Student: The target is a Tll0287-like domain-containing protein from Nitrosomonas: MRNITLAILLLSLSVHLAAEQVDTEQLEEKSKQLAAQLGMQLKARLKAAIEAGGPASAISVCNVSAPRIAEELSKDGWSVGRISLKLRNPANRPDEWERATLLAFEQQLASGAAAVSLQRSMIESREDEIRYRFMKAIPIDGVCLACHGEQIAEPVQAALAEKYPRDEATGYRLGELRGAFTISKILDDRPD

The starting design is a 64-residue minibinder: QYYLSDEARDFVEGVLEKYSDDLPLARSQAYVAFWLKYDSDDYEEQMAVVELAEEFKARVEAAQ

This is the structural model for those sequences.
């Protein structure tokens, strides 16, 4: 009877370890899916706005549509958003870990890493909460330069001055780090 | 140095020439028009468009 009890305990521990590893992989895959969904939905809204009213219309998409899409994706303990070192929307200010991660992404890009490979995750423990956190780099691509580049057309400048009077997010070159998707999942919000 | 098909190059140069009296606008329109028509994620194609815009700017500024 004692040997059976020990064997049952060892089997139950092995199952718990395997389940935690699978859950982490599932959390990463879901995080990538949410980041892709935010990116694709924003791209579709940007395309429609630019077709209707030119590049200056993209500023309205960032101001109104981007926070709305992120809110709609933030369900069931998931939080979805974007953050950056140079702010256009002040709500996208990174916290300490996010800022350190963005700086690390910039160094990796400068060293020749592919932007698609730049991601980082952690498990964050707080007094009342355990949270999975995930970040994925957002590089500047060609269309982004119309609103984020070194030479910004006057209609875009006017829209920026109206909607984002404290904008910091210009002067970028192709392939530089614009920011990151920042995604989290509440794993346990019970004390103890 | 960076690849862009002859058709795409002609398209981008046509956009740049259309807005040649406002170089920042010409550049902005070229980036947007290329993205709308080709929806390219290819870094080399995107860089080719950036280089075309820089070459165009240099050509216009040299002609004064």
């Amino acid at each position: 009877m004692r040997n059976i009890t020990l064997a049952i305990l060892l089997l139950s521990l092995s199952v718990h370890l395997a389940a935690e590893q699978v859950d982490t992989e599932q959390l990463e895959e879901k995080s990538k899916q949410l980041a892709a969904q935010l990116g694709m939905q924003l791209k579709a809204r940007l395309k429609a706005a630019i077709e209707a009213g030119g590049p200056a219309s993209a500023i309205s998409v960032c101001n109104v549509s981007a926070p709305r899409i992120a809110e709609e994706l933030s369900k069931d303990g998931w939080s979805v958003g974007r953050i950056s070192l140079k702010l256009r929307n002040p709500a996208n200010r990174p916290d300490e870990w996010e800022r350190a991660t963005l700086l690390a992404f910039e160094q990796q890009l400068a060293s020749g890493a592919a932007a698609v490979s730049l991601q980082r995750s952690m498990i964050e423990s707080r007094e009342d909460e355990i949270r999975y956190r995930f970040m994925k780099a957002i590089p500047i691509d060609g269309v982004c330069l119309a609103c984020h580049g070194e030479q910004i057309a006057e209609p875009v400048q006017a829209a920026l001055a109206e909607k984002y009077p404290r904008d910091e997010a210009t002067g970028y070159r192709l392939g530089e780090l614009r920011g990151a998707f920042t995604i989290s999942k509440i794993l346990d919000d019970r004390p103890d | 140095q960076y690849y862009l098909s002859d058709e795409a190059r002609d398209f981008v140069e046509g956009v740049l020439e259309k807005y040649s009296d406002d170089l920042p606008l010409a550049r902005s329109q070229a980036y947007v028009a290329f993205w709308l028509k080709y929806d390219s994620d290819d870094y080399e194609e995107q860089m080719a468009v950036v280089e075309l815009a820089e070459e165009f700017k240099a050509r216009v500024e040299a002609a004064q």

Where do they meet?

Tutor: The binder's second and third helices face a site that includes the target's nonpolar L46, I50, P55, V143, L145 and L174, along with polar K43, K47, E51, D141 and Q151. Every structure and outcome here is a prediction, with no measured affinity behind it. Each step alters the template, meaning the best design so far.

Student: What does E54Q do? In binder helix 3, E54 only grazes target Q151.

Tutor: Predicted affinity falls sharply, and no reliable pose emerges. Such a marginal contact doesn't explain the loss, though the charge may matter to the binder's own helix.

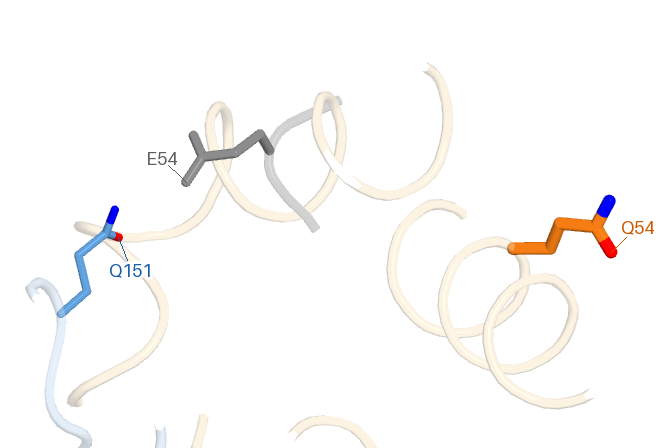
E54Q overlaid on the earlier pose near target Q151, with the old side chain gray, the new one orange and target residues blue. Only one of the repeated predictions is pictured each time, with dashes for its possible hydrogen bonds; only those that persist from model to model count as bonds in the text.

Student: And W35M? From helix 2, W35 lies against target K43, L46, K47 and V143.

Tutor: The calculation strongly disfavors it and cannot place the binder with confidence. Methionine probably cannot cover the surface that the broad indole ring spans.

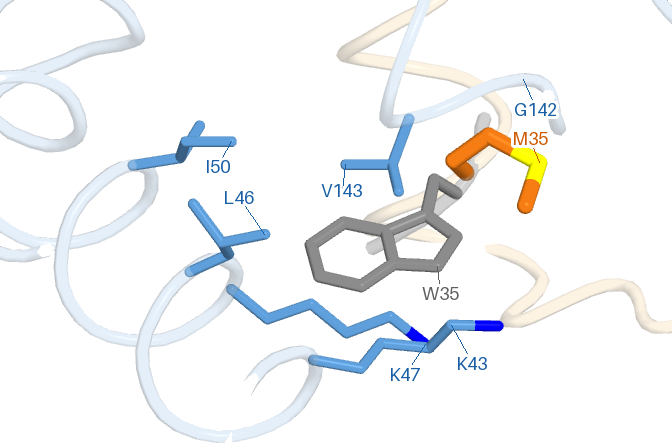
W35M beside target K43, L46, K47, I50, G142 and V143.

Student: Next come L25F, Q29I and D39E. Binder L25 touches target A153, Q29 brushes target P55, and D39 forms a salt bridge with target K43.

Tutor: Together they underperform badly in silico, leaving the pose uncertain. Added bulk may disturb the fit, but no single replacement can be blamed.

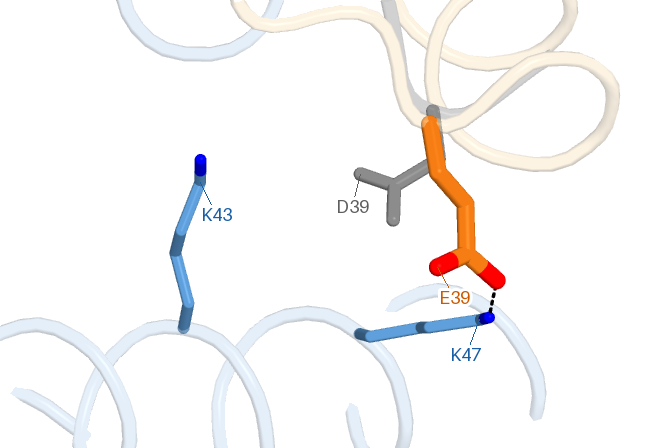
D39E with target K43 and K47.

Student: What about Q46N? In helix 3, Q46 contacts target D141 and L174 and hydrogen-bonds to the backbone of G142.

Tutor: The modelled interaction gets stronger, so this becomes the template. N46 rests against target G142 and L174 without that hydrogen bond, while binder V32 loses contact with target I50. The shorter amide may simply fit more comfortably.

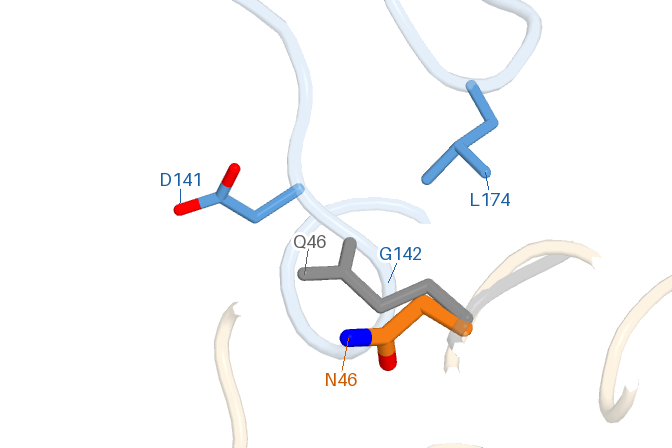
Q46N among target D141, G142 and L174.

Student: Suppose that N46, against target G142 and L174, changes again: N46V with Y31M. In helix 2, Y31 leans on target L145.

Tutor: The pair is predicted to be highly deleterious, with no dependable pose. Losing the ring, the amide or both could be responsible.

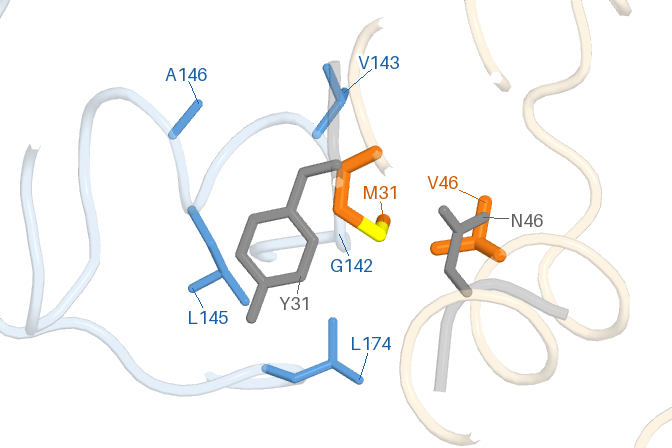
Y31M and N46V near target G142, V143, L145 and A146, plus L174.

Student: How about N46S with V50I? Both old residues meet target L174 from helix 3, and N46 also meets G142.

Tutor: Predicted affinity falls, and the binder's placement is unclear. Serine may be too small or isoleucine too bulky. The template keeps N46 and V50.

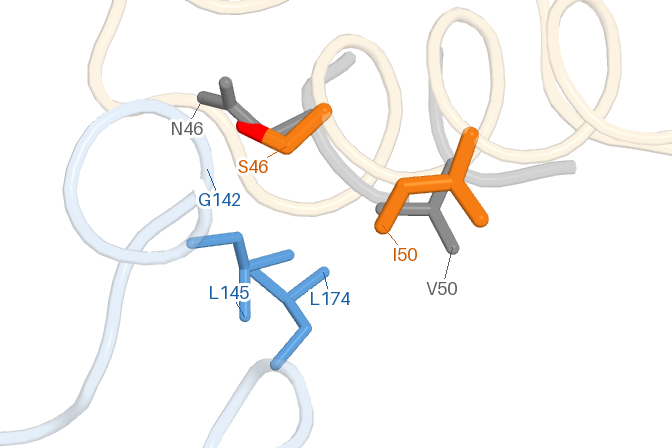
N46S and V50I with target G142, L145 and L174.

Student: Binder Y38, in helix 2, has no lasting target contact. What happens with Y38F?

Tutor: It is disfavored by the calculation and yields no trustworthy pose. Interface contacts don't explain this; perhaps the hydroxyl helps within the binder.

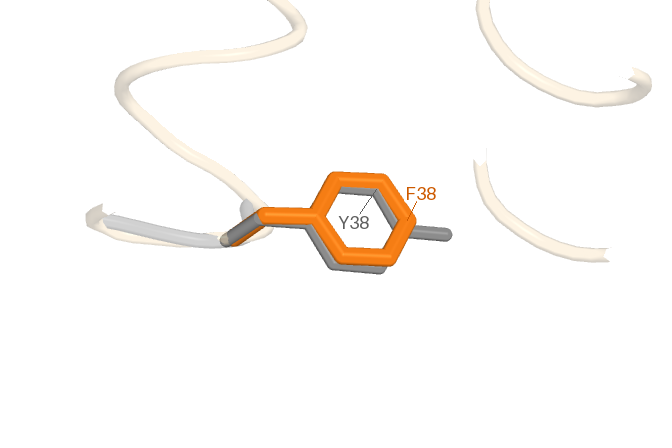
Y38F, with no target residue close enough to draw.

Student: Then Y31W and D41E? Binder Y31 sits on target L145, while D41, in a loop, skims target D141.

Tutor: The modelled interaction gets much weaker, without a convincing pose. Tryptophan might crowd its neighbours, but its effect can't be separated from the longer acid's.

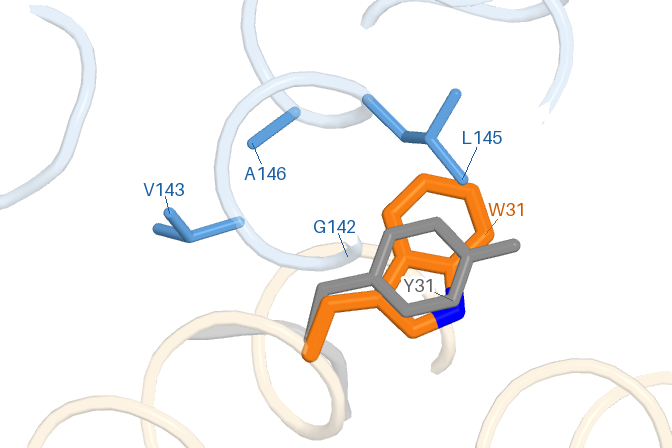
Y31W beside target G142, V143, L145 and A146.

Student: What of E13Q with D39G? E13, in helix 1, makes no steady target contact, and loop residue D39 pairs with target K43.

Tutor: This outperforms the template in silico, and both replacements carry forward. Neither new residue holds a target contact. Binder D41 now bridges to target K43 and touches target D141, while W35 loses its K43 contact. Glycine may let the loop rearrange, though E13Q could also contribute.

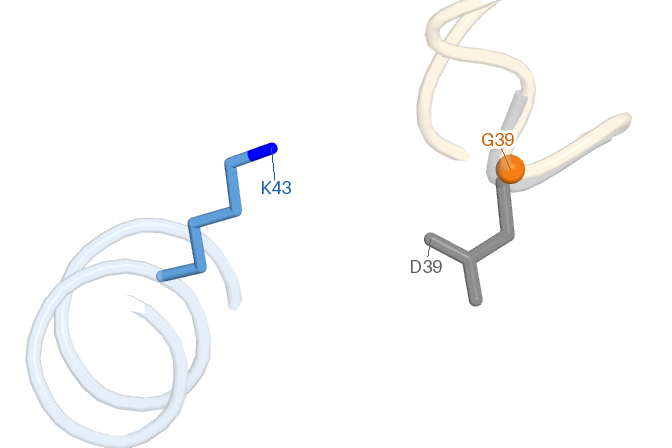
D39G near target K43.

Student: And K57L? In helix 3, K57 lies against target Q151.

Tutor: Predicted affinity falls steeply. L57 makes no steady target contact, and binder D41 loses its packing against target D141. A long, charged side chain probably suits this polar edge better than leucine.

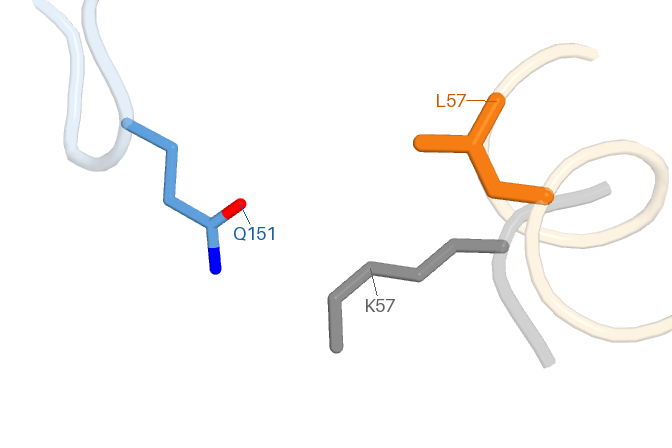
K57L with target Q151.

Student: How does Y31L fare alone, given the tyrosine's contact with target L145?

Tutor: It underperforms in silico. Leucine still reaches L145 and adds target G142, so touching more residues is no guarantee of a gain. With the earlier paired replacements to methionine and tryptophan, this suggests that tyrosine's particular shape or hydroxyl suits the spot.

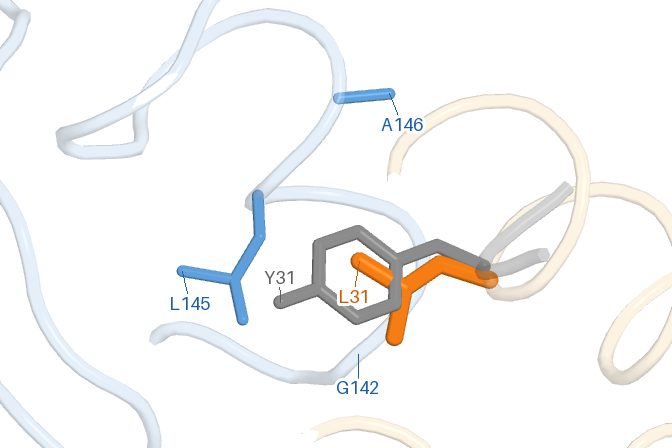
Y31L beside target G142, L145 and A146.

Student: Binder Y43, in helix 3, rests on target L174. What does Y43F do?

Tutor: It is predicted to be neutral, and the template stays. F43 keeps the L174 contact, although binder D41 stops packing against target D141. The hydroxyl seems dispensable here.

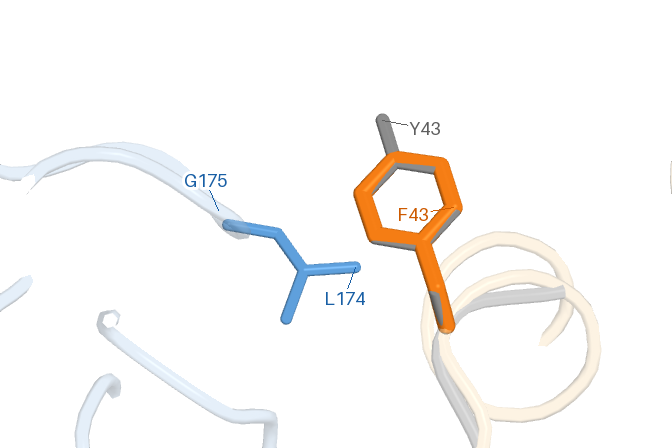
Y43F with target L174 and G175.

Student: What about P24V? Early in helix 2, P24 only brushes target Q151, I152 and A153.

Tutor: Predicted affinity rises, and V24 joins the template. It settles against all three residues, probably because its branched side chain fills the space beside this target loop better.

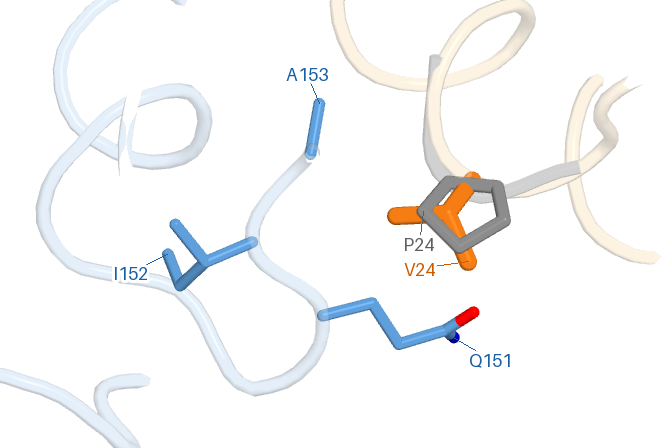
P24V beside target Q151, I152 and A153.

Student: Now take A8R, A33G and F56H, one in each binder helix. None of the old residues steadily touches the target.

Tutor: The calculation favors the trio, which becomes the template. The new residues make no steady target contact either, so the interface offers no explanation and none earns individual credit.

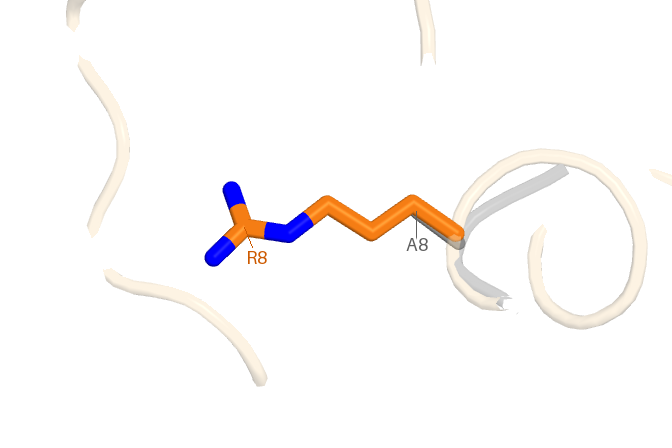
A8R, with no target residue close enough to draw.

Student: And L36A, D41E and Y43Q? In helix 2, L36 contacts target K47, I50 and E51. Binder D41 bridges to target K43 beside the like-charged target D141, and Y43 covers target L174.

Tutor: The modelled interaction gets far weaker. E41 preserves the aspartate's contacts, but A36 scarcely reaches target K47, and Q43 only grazes target L174 and G175. Lost nonpolar packing is the likely cause, though D41E isn't cleared, since both steps containing it fare poorly.

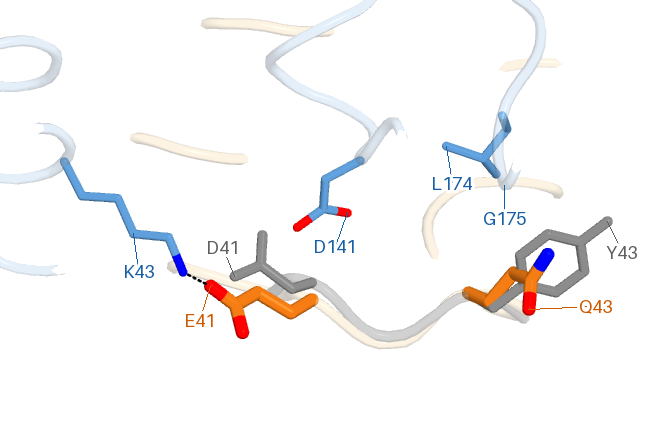
D41E and Y43Q with target K43, D141, L174 and G175.

Student: Which design comes out best overall?

Tutor: The one carrying A8R, E13Q, P24V, A33G, D39G, Q46N and F56H, which far outperforms the start in silico and has a confidently predicted interface: QYYLSDERRDFVQGVLEKYSDDLVLARSQAYVGFWLKYGSDDYEENMAVVELAEEHKARVEAAQ

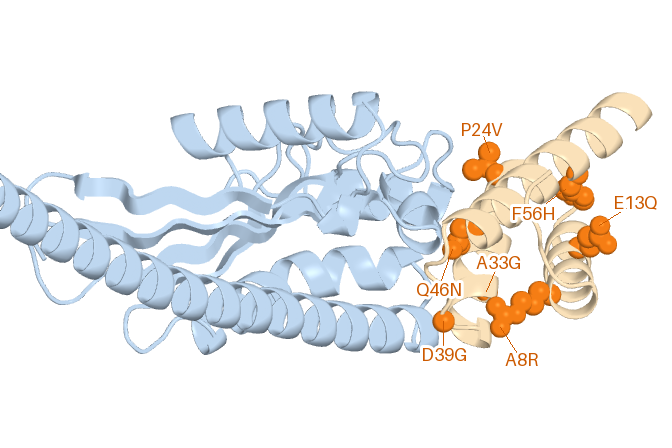
The whole final complex, with the target pale blue, the binder pale orange and side chains that differ from the start as orange spheres.

Student: So what does this target want from a binder?

Tutor: The predictions favor a largely nonpolar face on helix 2: valine at 24 against target Q151, I152 and A153, tyrosine at 31 on L145, tryptophan at 35 across K43, L46, K47 and V143, and probably leucine at 36 by I50. Binder R27 and V32 also touch target Q151 and P55, respectively, but no step tests them.

On helix 3, they favor asparagine over glutamine at 46, beside target G142, and accept either tyrosine or phenylalanine at 43. Both positions join binder M47 around target L174. In the binder's loop, aspartate at 41 pairs with target K43, perhaps helped by glycine at 39.

They argue against the single replacements W35M and Y31L and, less conclusively, against trimming binder positions 36 and 43. They also disfavor Y38F, E54Q and K57L, so a binder residue with little or no target contact is not automatically free to change.